# Shaping a nanobody against small nuclear ribonucleoprotein E

The target, small nuclear ribonucleoprotein E: MTYKTENVRKFNLLPINVLFRCLVNKSRIQVWLRDNVNLRIEGTLLGFDEHFNLVLDDAERVEKHKARKMLGRTFVKGESLILVRSIDGASVA

The starting nanobody: DVQLVESGGGLVQPGGSLRLSCAASGDTISKYTTGWYRQAPGKQRELVATIFSDGSTYYADSVKGRFTISRDNAKNTVYLQMNSLRPEDTAVYYCNARRVTPRDGALTYWGQGTLVTVSS

Backbone model:
Amino acid sequence: MTYKTENVRKFNLLPINVLFRCLVNKSRIQVWLRDNVNLRIEGTLLGFDEHFNLVLDDAERVEKHKARKMLGRTFVKGESLILVRSIDGASVA
Amino acid sequence: DVQLVESGGGLVQPGGSLRLSCAASGDTISKYTTGWYRQAPGKQRELVATIFSDGSTYYADSVKGRFTISRDNAKNTVYLQMNSLRPEDTAVYYCNARRVTPRDGALTYWGQGTLVTVSS
């Protein structure tokens, strides 16, 4: 792990135990992308690795002022991420 | 296709030790994130320990300091050394291998499980 990836003080990455919990529970997550801060991808976490590369199922592209777009199963490179968060509780009353 | 075969489970007294083995065939295990999960009766399956492709490790809080995951690439095998066993560690232990790639998406393989019973 490099000094950049080791520095979880940036608050942009989940602790790894939270990612494992999301994986086991098949939680829906939201990711924020470095190349476009107005773009979100939401999907069910199917897998991740030590570089935070992710595979999401039933993924949706979410942008301000645009309709959601279905992406299906989507690979997200870890180097493109600036934030990952769980959204399961937010989608239920 | 990867096949995972666990071994090393058994009956042990509290405070004892066991070593579980997960022998992989069909592909090189070091390409995968490999881990051990356990499931006690009436409970959900939970993560115990993980070894990533780069060799870094992660442990559940309940087993830190007592369990050690390791990998022998020459034998294509992942191990779980379990020390200072407690009755609460009683469960079926499963080996798991996962890999994510842009081409293949999420690959996931499970072994059949090996029973560990910790009882006086």

On the target, the site spans helical residues (Ile16, Asn17, Phe20, Leu23, Val24, Asn25), strand residues (Leu46, Gly47, Phe48, Asp49, Asn53, Val55, Phe75) and loop residues Glu50 and Lys77. The binder's framework meets the helix, CDR2 reaches from there to target Glu50, and CDR3 lies mainly over the strands.

Numbering is sequential along each chain, not by an antibody scheme, and every swap is in the binder. All structures and binding effects here come from computation rather than experiment.

## Glutamate in place of Pro102

Pro102 in CDR3 rests against target Phe75. What happens with glutamate there?

Result: The swap is computed to be strongly unfavorable, and the variant cannot be placed reliably on the target. Proline may help shape the starting loop, but there are no contacts to confirm this.

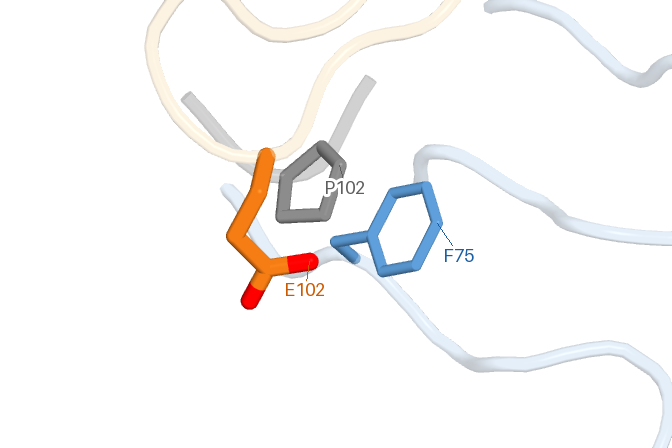
Glutamate in place of Pro102 by target Phe75, overlaid on the earlier pose, with the old side chain gray, the new orange and target residues blue. These views use one predicted model apiece and draw its polar contacts as dashes; the text follows the consensus of the predictions, so the two can differ.

## Leucine in place of Phe52, serine in place of Gly105

Phe52 in CDR2 touches target Ile16, Phe20, Phe48, Asp49 and Glu50, while Gly105 in CDR3 grazes target Val55. How do leucine and serine compare?

Result: The pair is predicted to impair binding. Leu52 keeps only target Phe48 and Glu50. Ser105 settles against target Val55, and binder Leu47 and Val100 gain contacts, but binder Arg98 and Ala106 lose theirs. The missing ring is a likely cost, though the swaps are not separated.

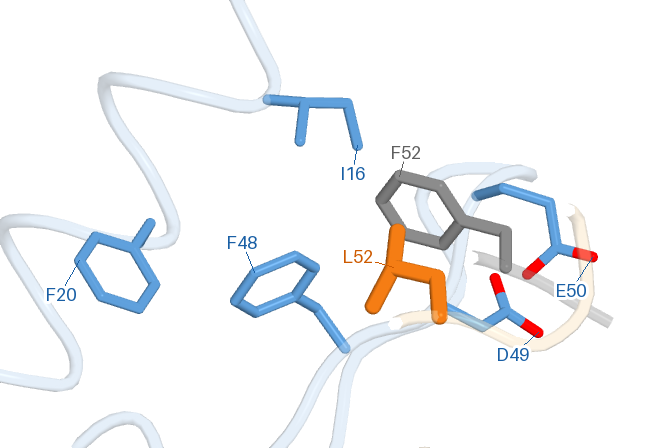
Leucine in place of Phe52, with target Ile16, Phe20, Phe48, Asp49 and Glu50.

## Asparagine in place of Arg98, serine in place of Gly105

Arg98 in CDR3 leans on target Leu23. What follows from asparagine there, with serine again replacing Gly105 near target Val55?

Result: This variant is computed to be unfavorable. Asn98 hydrogen-bonds to the target backbone at Leu46 and Phe48, as binder Asp104 does at Phe75. However, binder Asp54 loses its hydrogen bond to target Glu50, and some CDR3 packing disappears. The new bonds apparently do not repay the losses.

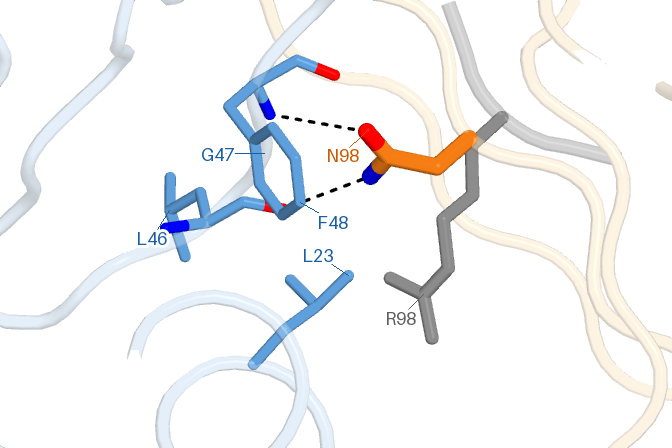
Asparagine in place of Arg98, with target Leu23, Leu46, Gly47 and Phe48.

## Glutamine in place of Ser53, asparagine in place of Val100

Ser53 in CDR2 brushes target Glu50, and Val100 in CDR3 sits among target Gly47, Phe48, Asp49, Asn53 and Val55. What do amide side chains do here?

Result: They are predicted to impair binding severely, and no dependable pose emerges. Burying a polar group in valine's place is plausibly the larger penalty.

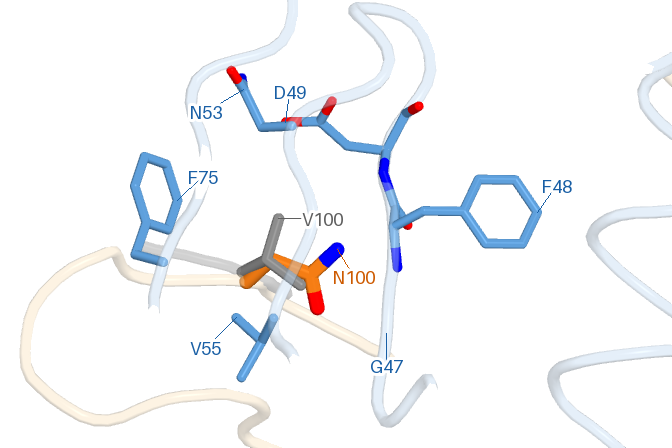
Asparagine in place of Val100, overlaid on the earlier pose, with target Gly47, Phe48, Asp49, Asn53, Val55 and Phe75.

## Histidine in place of Tyr58

Tyr58 in CDR2 lies against target Ile16, Asn17 and Phe20. How does histidine's smaller ring fare?

Result: In the starting design, histidine is computed to be unfavorable. Its pose is uncertain, so contacts cannot tell us why.

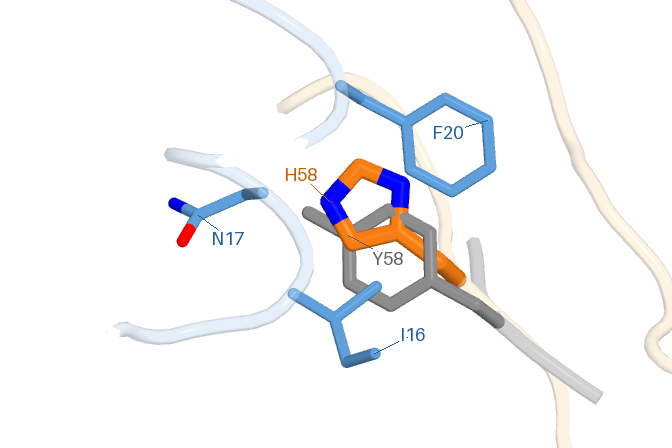
Histidine in place of Tyr58, with target Ile16, Asn17 and Phe20.

## Proline in place of Ala106

Ala106 in CDR3 meets target Leu46 and Val55. What if it becomes proline?

Result: Proline is predicted to impair binding greatly, leaving the binder's position unresolved. Its restricted backbone may distort the loop.

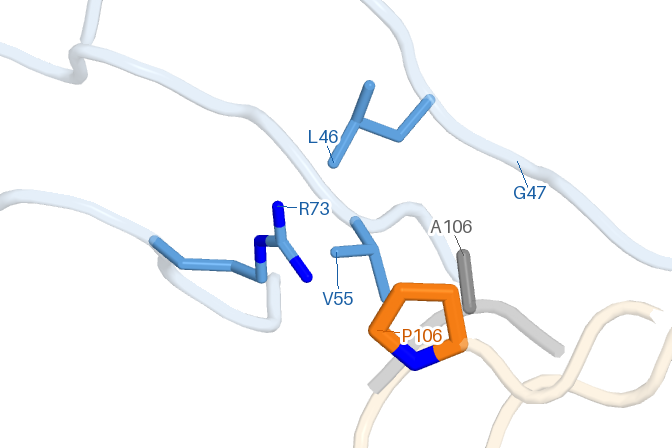
Proline in place of Ala106, with target Leu46, Gly47, Val55 and Arg73.

## Isoleucine in place of Phe52, glycine in place of Ser53

Phe52 bridges the target's helix and its Phe48 to Glu50 stretch, while Ser53 skims target Glu50. What do isoleucine and glycine bring?

Result: Together they are computed to be unfavorable, with no trustworthy pose. A branched chain probably cannot cover the ring's footprint, and glycine may loosen CDR2.

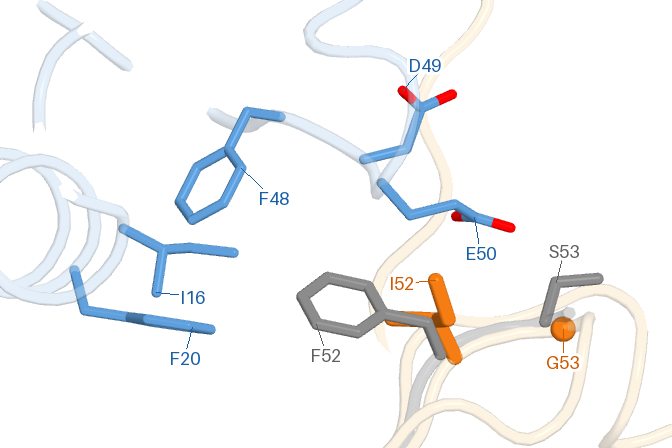
Isoleucine and glycine in place of Phe52 and Ser53, overlaid on the earlier pose, with target Ile16, Phe20 and Phe48 to Glu50.

## Threonine in place of Tyr58, valine in place of Pro102

Tyr58 covers target Ile16, Asn17 and Phe20, and Pro102 meets target Phe75. What happens when both rings become small branched chains?

Result: The combination is predicted to impair binding sharply and gives no reliable placement. Lost helix coverage may contribute, but either swap could be responsible.

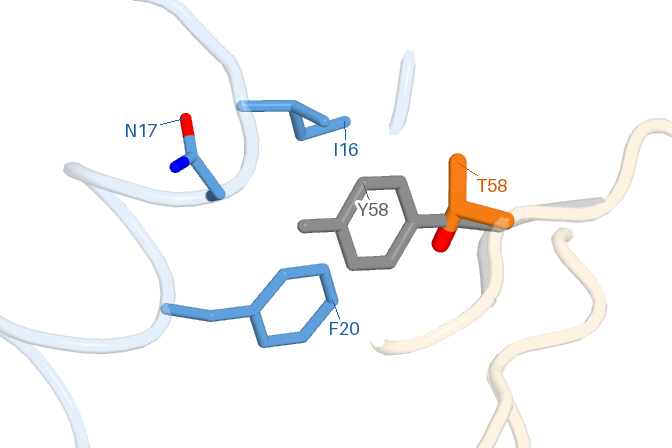
Threonine in place of Tyr58, overlaid on the earlier pose, with target Ile16, Asn17 and Phe20.

## Asparagine in place of Asp54

Asp54 in CDR2 touches target Glu50, which is also acidic, and makes a backbone hydrogen bond with it. What does asparagine change?

Result: The swap is predicted to improve binding, and this variant replaces the start as the best design so far. Asn54 keeps both interactions, and binder Arg98 gains a hydrogen bond to the backbone of target Leu46. The likely benefit is removing charge repulsion while preserving shape.

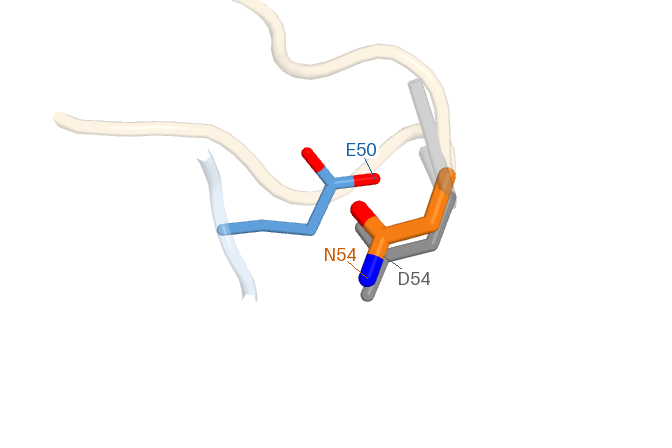
Asparagine in place of Asp54, with target Glu50.

## Glycine in place of Pro102, isoleucine in place of Ala106

Pro102 contacts target Phe75, and Ala106 contacts target Leu46 and Val55. What if the first shrinks and the second grows?

Result: The pair is computed to be unfavorable. Ile106 adds target Gly47, but Gly102 hardly reaches target Phe75, the binder shifts, and its Val100 loses target Gly47 and Asn53. Added bulk or flexibility may unseat the loop.

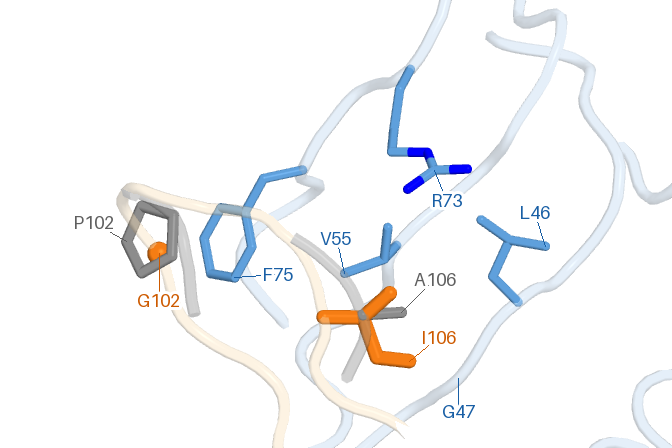
Glycine and isoleucine in place of Pro102 and Ala106, with target Leu46, Gly47, Val55, Arg73 and Phe75.

## Histidine in place of Tyr58, alongside Asn54

Tyr58 still lies on target Ile16, Asn17 and Phe20. How does histidine fare now that the binder carries Asn54?

Result: It is computed to be roughly neutral, and tyrosine stays. His58 touches target Ile16 and Phe20 and hydrogen-bonds to target Asn17, perhaps offsetting its smaller surface. The contacts do not explain why it fares differently in the starting design.

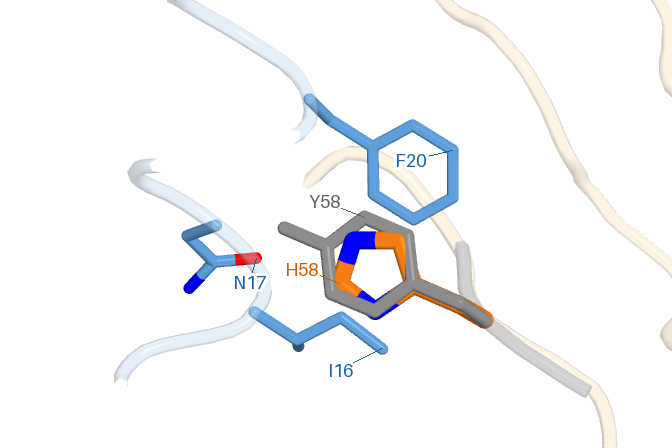
Histidine in place of Tyr58, with target Ile16, Asn17 and Phe20.

## Leucine in place of Phe52

Phe52 reaches target Ile16, Phe20, Phe48, Asp49 and Glu50. What does leucine do on its own?

Result: Leucine is predicted to impair binding. It retains only target Glu50, and binder Arg98 loses its hydrogen bond to target Leu46. This isolated swap suggests that being hydrophobic is not enough, and that the ring's breadth matters.

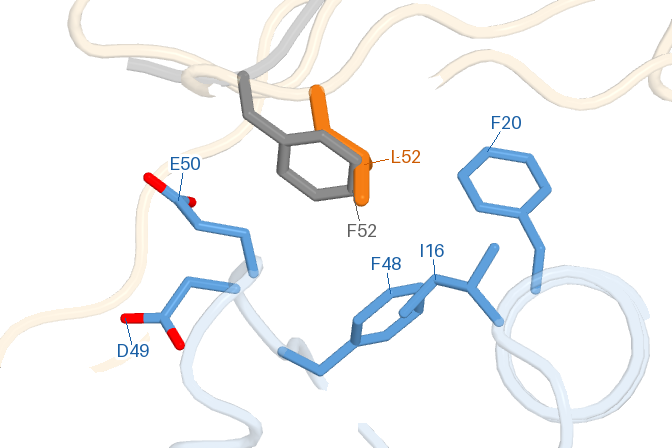
Leucine in place of Phe52, with target Ile16, Phe20, Phe48, Asp49 and Glu50.

## Leucine in place of Arg98, glutamate in place of Pro102

Arg98 touches target Leu23 and bonds to the backbone of target Leu46, while Pro102 rests on target Phe75. How do leucine and glutamate behave together?

Result: The pair is computed to be favorable, and both join Asn54 in the best design so far. Leu98 lies on target Gly47, and Glu102 keeps target Phe75. Leucine may suit the flat surface that glycine leaves exposed. Since glutamate alone is strongly unfavorable in the starting design, its effect seems to depend on its surroundings, and neither swap can take sole credit.

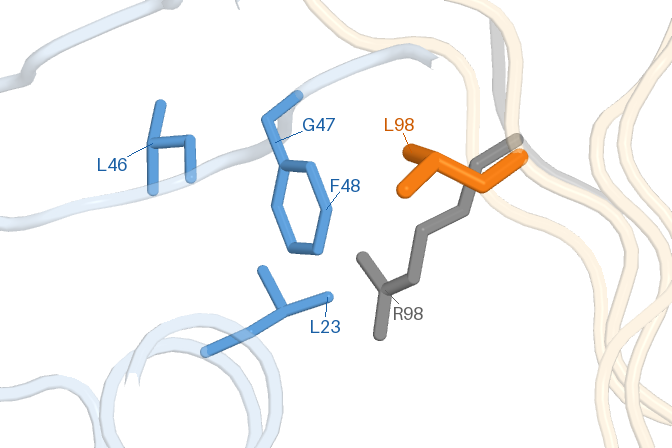
Leucine in place of Arg98, with target Leu23, Leu46, Gly47 and Phe48.

## Alanine in place of both Thr33 and Ser53

Thr33 in CDR1 and Ser53 in CDR2 each make glancing contact with target Glu50. What comes of removing their hydroxyl groups?

Result: This variant is predicted to improve binding, so both alanines carry forward. Ala33 has no lasting target contact, and Ala53 still only grazes target Glu50. The contacts leave the gain unexplained.

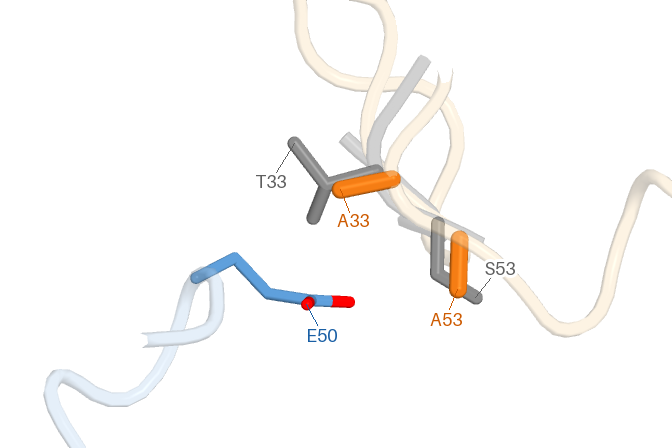
Alanine in place of Thr33 and Ser53, with target Glu50.

## Asparagine in place of Phe52, isoleucine in place of Glu102

Phe52 spans target Ile16, Phe20 and Phe48 to Glu50, and Glu102 meets target Phe75. What if the first turns polar and the second nonpolar?

Result: The change is computed to be highly unfavorable, with no credible pose. Losing the ring probably matters, as the other variants at position 52 suggest, though isoleucine's share is unknown.

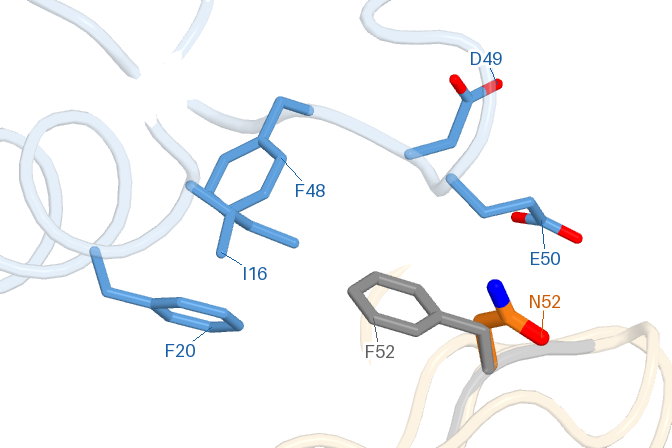
Asparagine in place of Phe52, overlaid on the earlier pose, with target Ile16, Phe20 and Phe48 to Glu50.

## Valine in place of Ala53, alanine in place of Tyr58

Ala53 brushes target Glu50, and Tyr58 covers target Ile16, Asn17 and Phe20. What follows from enlarging one and trimming the other?

Result: These swaps are predicted to impair binding greatly. Val53 gains no contact, and Ala58 keeps just a faint touch on target Ile16. Uncovering the helix is the likelier cause.

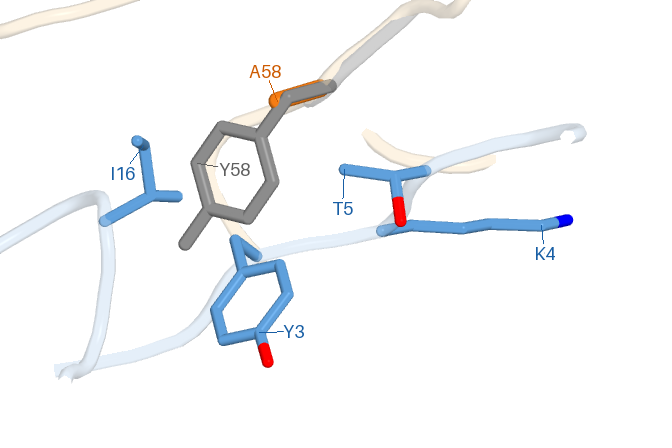
Alanine in place of Tyr58, with the earlier binder overlaid on the new pose, and target Tyr3, Lys4, Thr5 and Ile16.

## Aspartate in place of both Ala53 and Ser56

Ala53 and Ser56 in CDR2 each lie just within reach of target Glu50. How do aspartates fare there?

Result: They are computed to be strongly unfavorable. Asp53 puts negative charge beside target Glu50, Asp56 makes no stable contact, and binder Asn54 loses its backbone hydrogen bond. Repulsion is the probable reason, consistent with the predicted benefit of neutralizing binder Asp54.

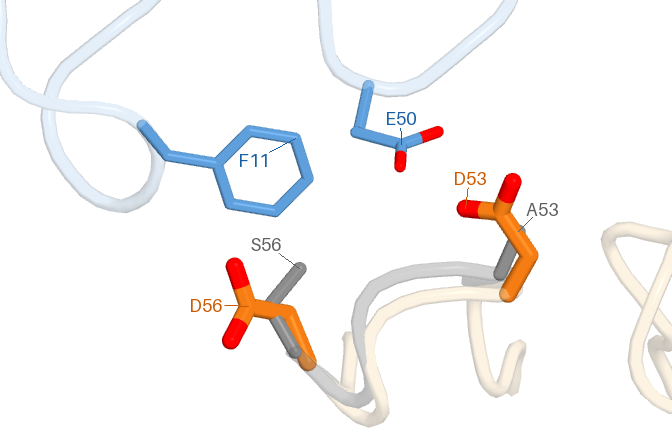
Aspartate in place of Ala53 and Ser56, with target Phe11 and Glu50.

## Histidine in place of Tyr58, valine in place of Leu98

Tyr58 sits on target Ile16, Asn17 and Phe20, and Leu98 on target Gly47. What if both get smaller?

Result: The pair is predicted to impair binding. His58 again touches target Ile16 and Phe20 and bonds to target Asn17, while Val98 scarcely reaches target Gly47 and Phe48. Valine may be too short, although histidine could contribute.

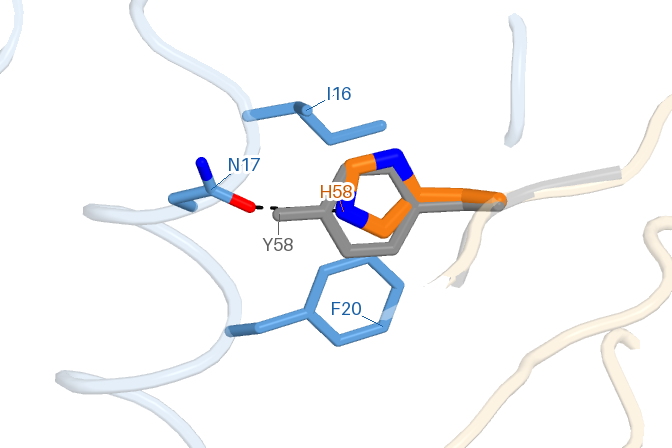
Histidine in place of Tyr58, with target Ile16, Asn17 and Phe20.

## What does this target want from a binder?

The best design overall: DVQLVESGGGLVQPGGSLRLSCAASGDTISKYATGWYRQAPGKQRELVATIFANGSTYYADSVKGRFTISRDNAKNTVYLQMNSLRPEDTAVYYCNALRVTERDGALTYWGQGTLVTVSS

It carries Ala33, Ala53, Asn54, Leu98 and Glu102. Together these swaps are predicted to improve binding greatly over the start, with moderate confidence in the modelled interface.

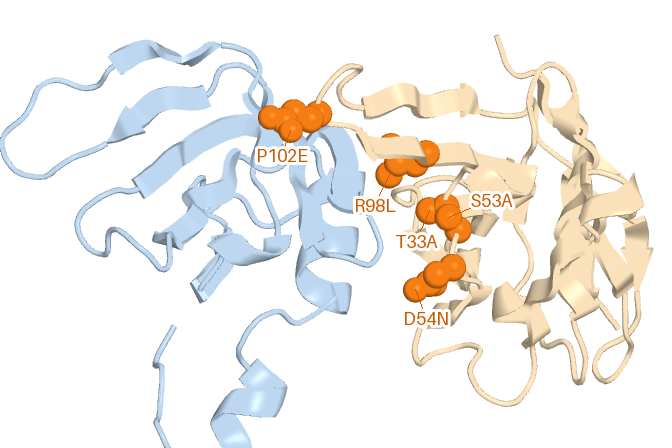
The final complex, with the target pale blue, the binder pale orange and side chains that differ from the start as orange spheres.

The predictions favor an aromatic core on the binder: Phe52 bridging the target's helix and strand, and Tyr58 covering the helix, where histidine is at best neutral. Framework Tyr37 supports this against target Val24, as do framework Leu47 and Thr50 against target Phe20.

Over the strands, they favor nonpolar CDR3 side chains of fitting size, namely Leu98, Val100 and a small Ala106. Binder Glu102 is favored only in a design that also carries Leu98. Near target Glu50, they favor uncharged binder residues, with Asn54 keeping the backbone hydrogen bond and alanines at 33 and 53.

The predictions argue against acidic side chains near target Glu50, non-aromatic replacements at binder positions 52 and 58, and proline at 106. A polar side chain at binder position 100 also looks best avoided, though that evidence, like the evidence against small side chains at 58, comes from paired swaps.